# Refining a helical minibinder against acetate–CoA ligase

The target is an ADP-forming acetate–CoA ligase from Thermoplasmata, possibly just one domain of it, and the binder is a 68-residue, three-helix protein.

Target sequence: MEKVEIGKGKIRKVLSIAKKEGRSQLLGTEAKEIMLAAGLDVPPFEVVDDIEDAVRAAEKIGYPVVMKVVSEDIIHKTDIGGVFLDLDDENEVMEAFEAMKRNIRLYAPKADVRGVEITKMLPPGIEVIIGVTTDSSFGKVVMFGLGGIYVEVLKDVAFRVLPVTKNEIRRMMREVNSYPLLLGVRGEKRKDIEAVVDAIYRIGVLANEFPEIVELDVNPLVVYEKGAKVLDGRITIKVKK

Starting design: MSFADRYADEDARFKAWLYFKLVGLIKMYKEVLEKIRKEGSSEENERKAKALEKAIKELEKQIEELEQ

A model of the two together, with the target as the first chain:
Amino acid sequence: MEKVEIGKGKIRKVLSIAKKEGRSQLLGTEAKEIMLAAGLDVPPFEVVDDIEDAVRAAEKIGYPVVMKVVSEDIIHKTDIGGVFLDLDDENEVMEAFEAMKRNIRLYAPKADVRGVEITKMLPPGIEVIIGVTTDSSFGKVVMFGLGGIYVEVLKDVAFRVLPVTKNEIRRMMREVNSYPLLLGVRGEKRKDIEAVVDAIYRIGVLANEFPEIVELDVNPLVVYEKGAKVLDGRITIKVKK
Amino acid sequence: MSFADRYADEDARFKAWLYFKLVGLIKMYKEVLEKIRKEGSSEENERKAKALEKAIKELEKQIEELEQ
């Protein structure tokens, strides 16, 4: 019933870049650009090439920030020192940037590095996963859960075949056995369920509008008393080959 | 180090996504299979059930392969 608009022009532009390069996996930063254009709450981030721009980006975004290498060739970024957390001031950003450059030279010298991502470090919240996959028989399927032990031990995942309404999404969420954790327990406040509903709905619209998106996940989406923010995301597209 | 966990290795997140996806698809296939079995026997329903059972088995194998 309720309809949302997404930034289709921006989404097409990001997708076309990956297609022209023959990439089925978008960079994490590209996935976040698409999610932002779809109307999800993506914390501010910038991709920079030098130390002066890293400091300017961090000051604009606001400390603390996270610094990550941007490269599809570096799979285990933390193993090579390609991720720095909790950077609280200019000096920490500068030291992290120099350390990151050195680590890339030493441990991943052949990697295609596209830049350095500076992003706002998020406060704690309840983490959930939203996902879409494409099934040969049922088409696009949206999935929801809290992740971690709730999925791995308890198999606690809910699903729907797209398209879905917001009411169907609310029902899907309540089918997850761990759903009460979002309602708050003993002294904790209710989390913003409607922000999660809106995020799932927008992800569903995105997946239906762009059939070339064959898989997408927001992992995690961090849920607060007010709002829900994308911590990380991934998009896989079908590329002609 | 709760902050560190949120920004953990992207490879670990991808593996967690694969597990999440496989669990969800298995659950969906089992629910569809249950509905088909309640409708009773027909040539079409038998063919669908066989296909679903095969797909579930393959997904369960993929989960086993994700371990290390």

The binder's first helix sets Phe3 and Tyr7 against the target around Met121 and Pro123. Its second helix runs from target Lys77 across a sheet that includes Ile129 and Met143, and on to Phe138 and Phe159. The third helix makes little contact.

All structures and binding effects here are computed rather than measured. Each step mutates the current lead, the best design so far, and is judged against it.

## Helix 2 and the loop before it

Step 1 combines K21R and V32A. Binder Lys21 lies against target Thr133 and forms a salt bridge with Glu215, while binder Val32 meets target Phe138. When the pair is modeled, the complex is destabilized, and no reliable pose emerges. Arginine keeps the charge but changes its geometry, and alanine offers less nonpolar surface, so either could be responsible.

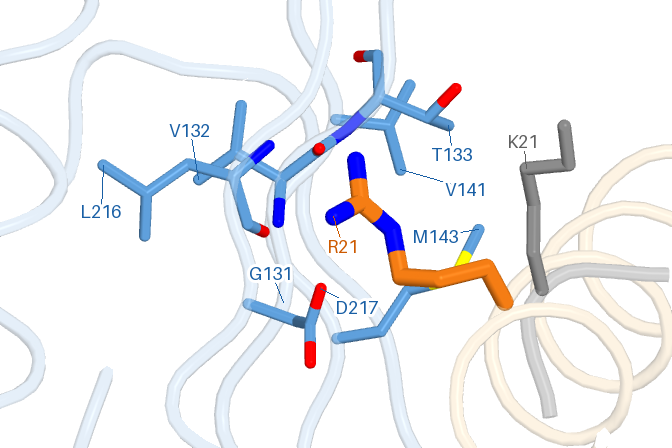
K21R overlaid on the earlier pose near target Thr133, Met143 and Asp217, with the old side chain gray, the new one orange and target residues blue. Dashes in these pictures mark polar contacts in a single prediction; some don't hold up in repeat predictions, and the text doesn't count them.

Step 2 is L25M, at a leucine resting on target Thr133 and Met143. The change seems to hurt predicted binding, and the binder's placement becomes uncertain. Methionine is also hydrophobic, but a flexible chain may fill this spot less well than a branched one.

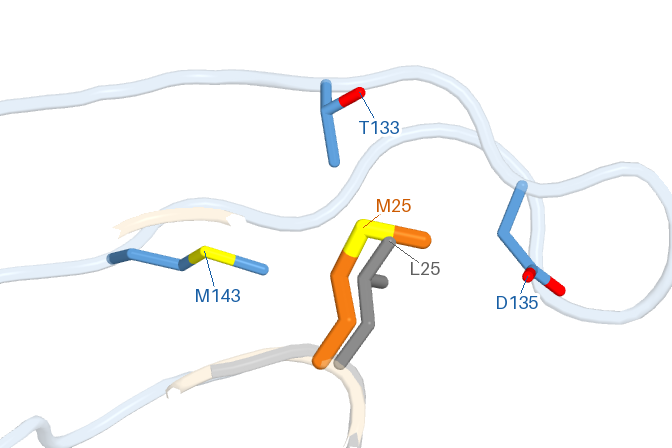
L25M overlaid on the earlier pose, beside target Thr133, Asp135 and Met143.

Step 3 makes D9T in the loop, where the aspartate hydrogen-bonds to target His76. The computed verdict is reduced binding, without a trustworthy pose. Threonine may fail to replace that bond or to support the turn between the helices.

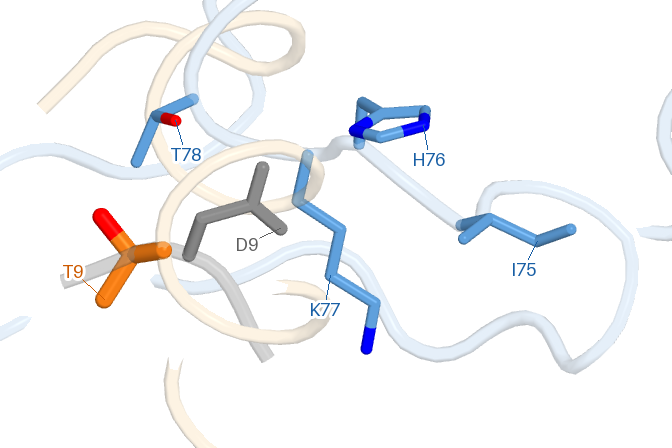
D9T overlaid on the earlier pose, near target His76, Lys77 and Thr78.

Step 4 tries F20N. The binder's ring sits among target Ile129, Met143, Phe144, Gly145, Val151 and Val157. The variant is predicted to underperform the current lead, and it finds no convincing placement. A small polar amide is probably a poor filler for this greasy pocket.

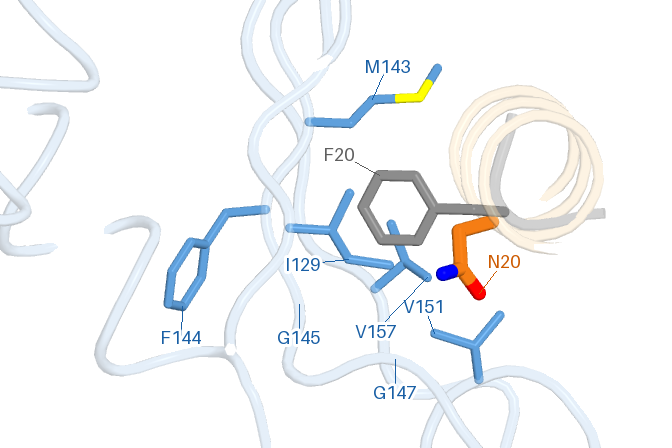
F20N overlaid on the earlier pose, among target Ile129, Met143, Val151 and Val157.

Step 5 is F14R, replacing a ring that leans on target Arg234. Modeled engagement of the target intensifies greatly, and this variant becomes the current lead. Arg14 only grazes target Ile75, so its own contacts do not explain the gain. Elsewhere, binder Lys48 and Leu52 now reach target Phe138, while Lys21 and Leu25 leave Thr133. A small adjustment that brings helix 3 into play may be the cause.

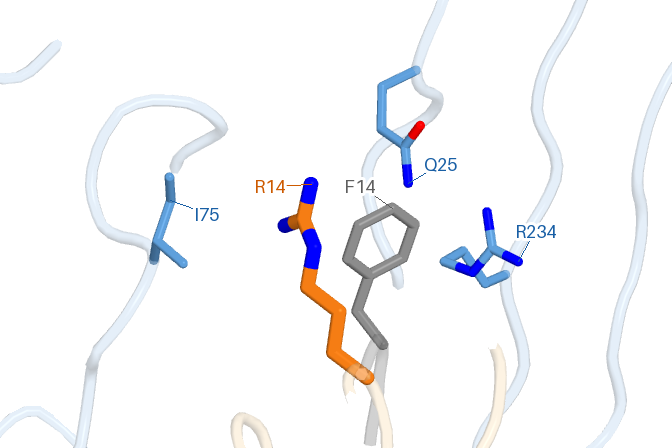
F14R with target Gln25, Ile75 and Arg234.

## Helix 1 and the far end of helix 2

Step 6 combines F3W, A4V and D11K. Binder Phe3 nestles against target Leu122 to Pro124, Glu127, Val222 and Leu231. Binder Ala4 skims target Leu85 and Met121, and Asp11 hydrogen-bonds to target His76. In the model, these mutations destabilize the complex. Trp3 keeps the old contacts and adds a hydrogen bond to the target's Leu122 backbone, and Val4 meets Leu85. Lys11 loses the bond to His76, however, and that loss or the charge reversal may outweigh the additions.

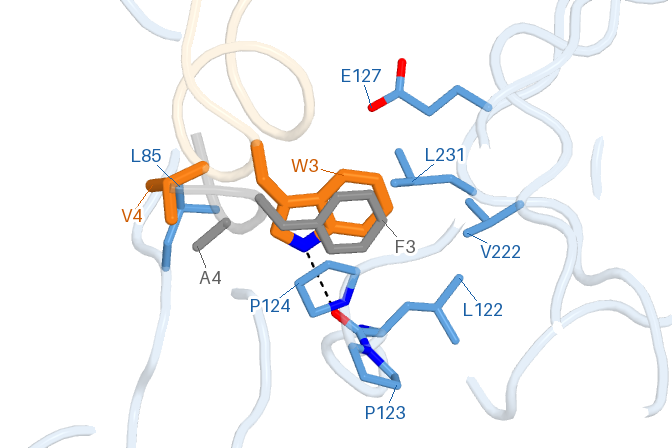
F3W and A4V near target Leu85, Leu122, Pro124 and Leu231.

Step 7 brings R6Y, M28F and A51G. Binder Arg6 forms a salt bridge with target Glu127, Met28 lies among target Asp135, Phe138, Val141 and Phe159, and Ala51 brushes target Ser136 and Ser137. The set seems to help predicted binding, and all three are carried forward. Tyr6 contacts target Ile149 and Pro220 and hydrogen-bonds to Asn219. Phe28 trades target Asp135 for Val161, while Gly51 makes no lasting contact. Both new rings plausibly suit their largely nonpolar surroundings, though no mutation can be credited alone.

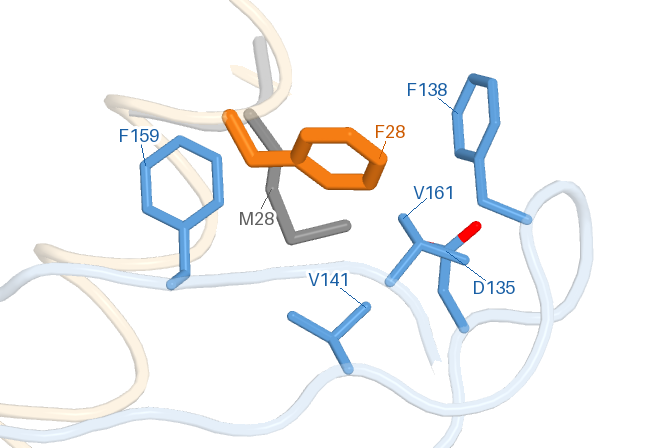
M28F with target Phe138, Val141, Phe159 and Val161.

## The central pocket and its rim

Step 8 joins F20A, L52V and E67D. Binder Phe20 fills the pocket by target Ile129 and Met143, Leu52 just reaches target Phe138, and Glu67 has no steady partner. The computed verdict is greatly reduced binding. The pose shifts: Ala20 touches only target Val151 and Lys155, Val52 and Asp67 make no lasting contact, and binder Glu10 loses its salt bridge to target Lys77. Emptying the pocket is the likeliest cause, consistent with F20N.

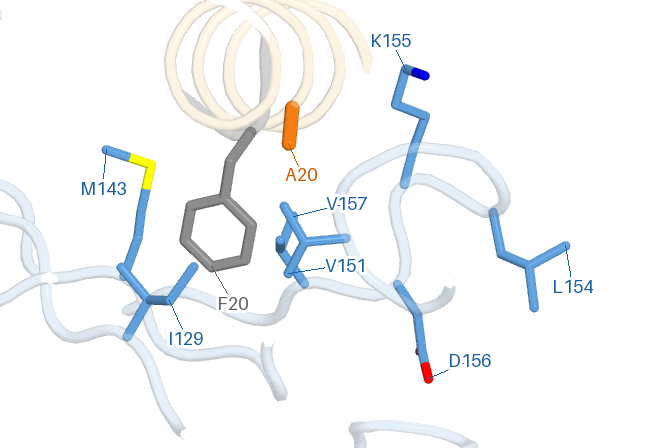
F20A near target Ile129, Met143, Val151 and Lys155.

Step 9 is A16I, at an alanine touching target Leu154. The variant is predicted to perform like the current lead and is not kept. Ile16 meets the same leucine, and binder Asp11 regains a hydrogen bond to target His76. There appears to be room for extra bulk here, but little reward.

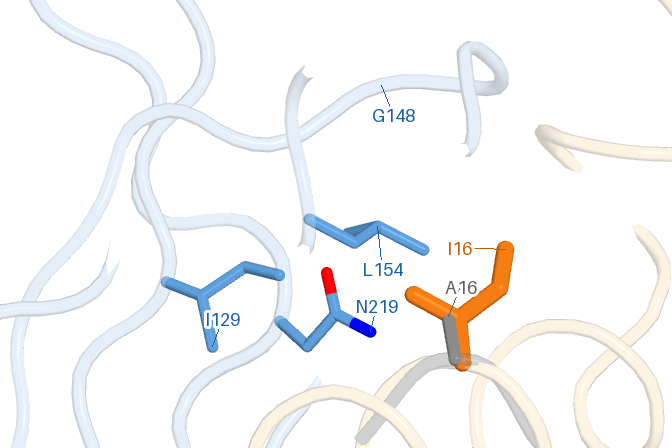
A16I with target Ile129, Gly148, Leu154 and Asn219.

Step 10 pairs F3L with Y19H. Binder Phe3 contacts target Pro124, Glu127 and Leu231, and Tyr19 lies along target Val151, Leu154 and Lys155. Modeled engagement persists essentially unchanged, so the lead stays. Leu3 settles against target Leu122 to Pro124 and Leu231, and His19 turns to target Glu152. Neither original ring looks indispensable, although opposing effects could cancel.

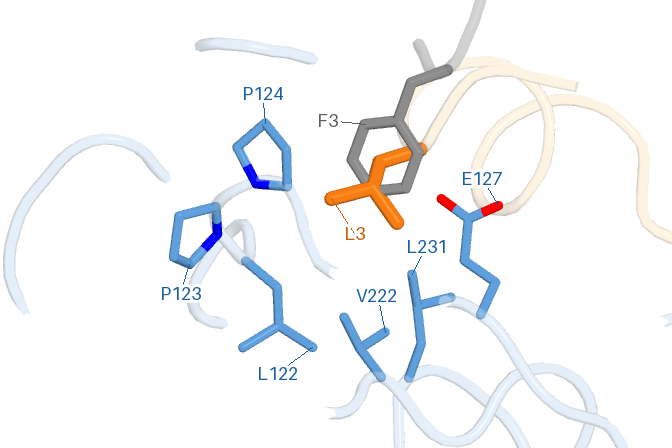
F3L beside target Leu122, Pro123, Pro124 and Leu231.

Step 11 makes E10K, R13M and F20Y. Binder Glu10 forms salt bridges with target Lys68 and Lys77. Arg13 pairs with target Asp232 and hydrogen-bonds to Asn219, and Phe20 occupies the pocket. When the trio is modeled, the complex is severely destabilized and has no dependable pose. Each change has a plausible cost: Lys10 would face positive charges, Met13 cannot form a salt bridge, and Tyr20 would bring a hydroxyl into a hydrophobic site.

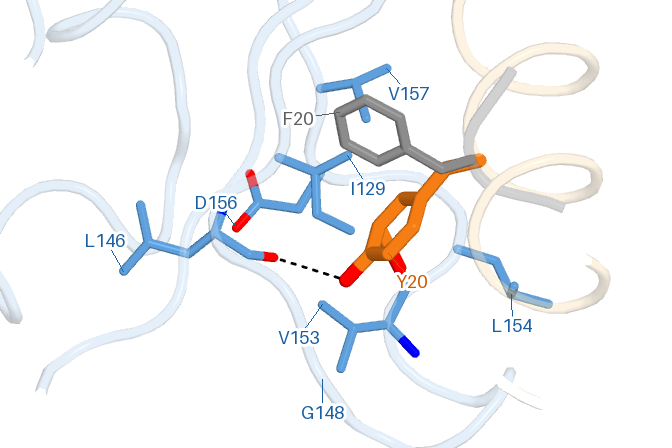
F20Y among target Ile129, Leu146, Leu154 and Val157.

## Helix 1 and the polar contacts of helix 2

Step 12 combines A8Y, E10D and A12F. Binder Ala8 touches target Leu85, Glu10 bridges the two target lysines, and Ala12 grazes target Ile149. These changes seem to hurt predicted binding. Tyr8 reaches target Val66, Leu85 and Leu231, Asp10 keeps both salt bridges, and Phe12 finds no stable partner. Meanwhile binder Phe3 loses target Pro124 and Leu231, suggesting that the added bulk displaces helix 1.

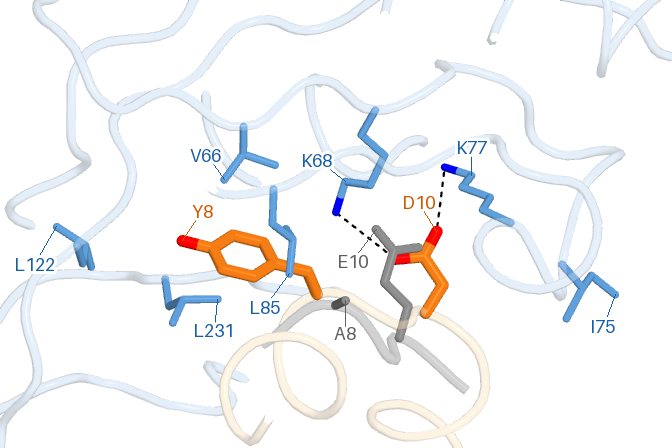
A8Y and E10D with target Val66, Lys68, Lys77 and Leu85.

Step 13 introduces F3Y, D11Q and L25P. Binder Phe3 lies by target Pro124, Glu127 and Leu231, Asp11 by target His76, and Leu25 on target Thr133 and Met143. The computed verdict is reduced binding. Tyr3 broadens its contacts and Gln11 stays by His76, but Pro25 gives up both partners for target Phe159. Proline is the main suspect, since it tends to distort a helix.

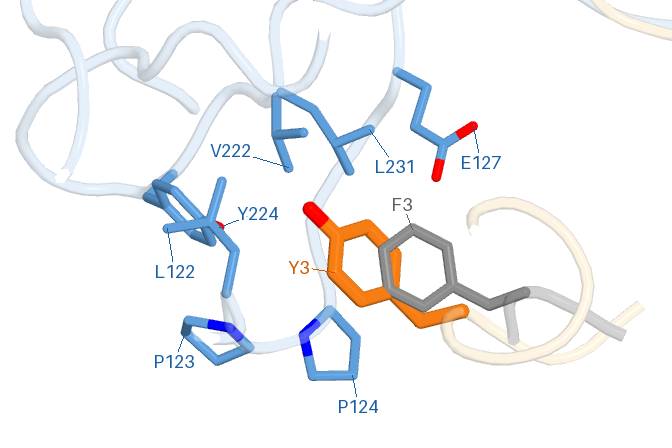
F3Y with target Leu122, Pro124, Glu127 and Val222.

Step 14 pairs Y19K with N45L. Binder Tyr19 rests on target Val151, Leu154 and Lys155, while Asn45 has no steady contact. The variant is predicted to outperform the current lead and replaces it. Lys19 forms a salt bridge with target Glu152, a likely source of the gain. Leu45 stays off the interface but could help by stabilizing helix 3, and the two effects cannot be separated.

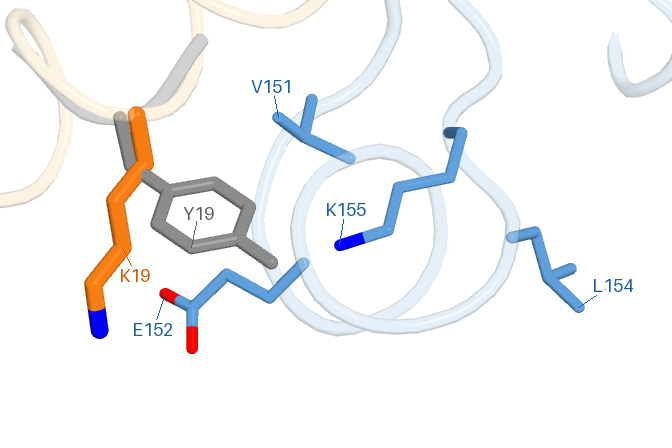
Y19K with target Val151, Glu152, Leu154 and Lys155.

## The aromatic contacts and their neighbors

Step 15 makes Y7M, W17N and F20L. Binder Tyr7 contacts target Val66, Leu85, Met121 and Leu231 and hydrogen-bonds to the Leu122 backbone. Binder Trp17 covers target Gly131 and Asp217 and hydrogen-bonds to Glu215, while Phe20 fills the pocket. Modeled engagement wanes sharply. Met7 moves to target Glu127 and Pro220, Asn17 bonds to target Asn219, and Leu20 keeps most pocket contacts. Binder Phe3 also loses much of its seat. Removing these rings together probably costs too much buried surface, though the blame cannot be divided.

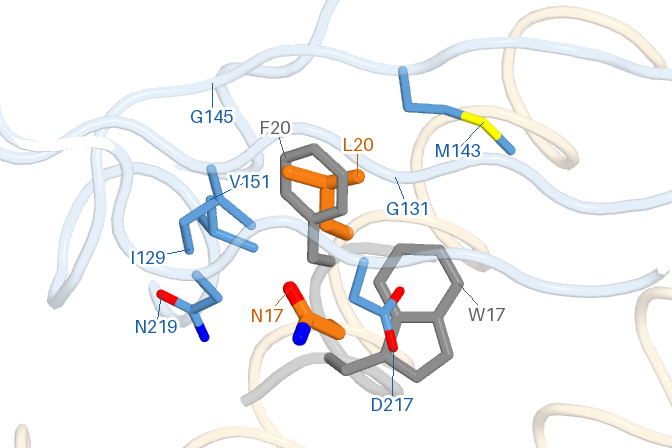
F20L and W17N near target Ile129, Met143, Asp217 and Asn219.

Step 16 combines A4L and A16I, at alanines that lightly brush target Leu85 and Asn219, respectively. When they are modeled, the complex is essentially unaffected, and neither is kept. Leu4 remains marginal, and Ile16 meets target Glu152. Binder Tyr6 regains a hydrogen bond to target Asn219 but loses contact with Glu127 and Leu231, so gains and losses may balance.

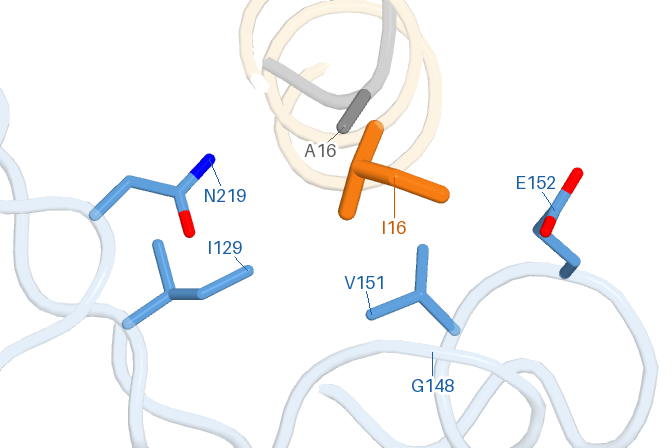
A16I with target Ile129, Val151, Glu152 and Asn219.

Step 17 tries F3Y, A16I and K48I. Binder Phe3 spans target Leu122 to Pro124, Glu127, Val222 and Leu231, Ala16 grazes target Asn219, and Lys48 lies against target Phe138. The set seems to do nothing for predicted binding, and the lead stays. Tyr3 gains a hydrogen bond to the target's Leu122 backbone but covers less surface, Ile16 makes only glancing contacts, and Ile48 keeps Phe138. These look like roughly even trades.

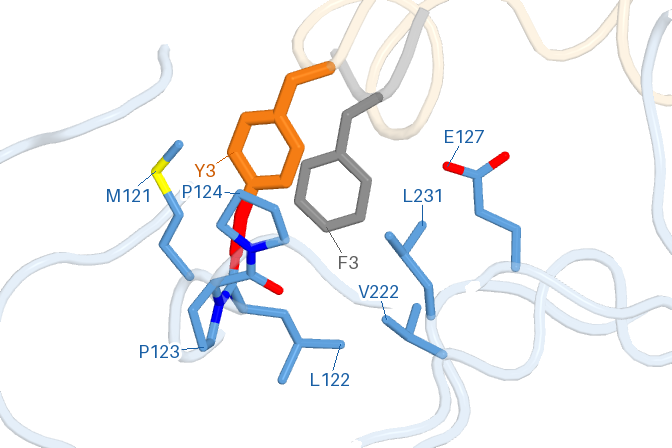
F3Y with target Leu122, Pro123, Pro124 and Leu231.

## The whole interface

The best design is the lead from step 14, carrying R6Y, F14R, Y19K, M28F, N45L and A51G. It is predicted to bind far better than the starting design, and its interface is modeled with confidence.

Final design: MSFADYYADEDARRKAWLKFKLVGLIKFYKEVLEKIRKEGSSEELERKAKGLEKAIKELEKQIEELEQ

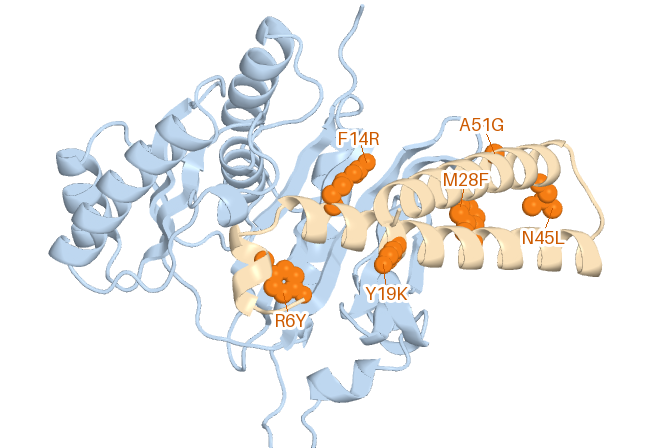
The final complex, with the target pale blue, the binder pale orange and side chains that differ from the start shown as orange spheres.

The predictions favor a hydrophobic center built on binder Phe20, in the pocket lined by target Ile129, Met143 and Val157. Every variant replacing it fares worse, although only F20N tests it alone. Binder Tyr7 and Trp17 appear to supply both broad contact and hydrogen bonds. The favored designs also place Tyr6 by target Asn219 and Pro220, and Phe28 by target Phe138 and Phe159, with helix 3 closing on Phe138.

Around this core, the models favor complementary charges: binder Glu10 with target Lys77, Arg13 with Asp232, Lys19 with Glu152, and Lys21 with Glu215. Binder Arg14 is the exception, clearly preferred to phenylalanine despite ending up beside target Arg234. Single mutations also support keeping binder Asp9 and Leu25.

Binder position 3 appears to accept leucine or tyrosine, and extra bulk at positions 4 and 16 brings no predicted gain. The predictions argue against a small or polar residue at position 20 and, less directly, against reversing the charge at 10 or 11, adding large rings at 8 and 12, or putting proline into helix 2.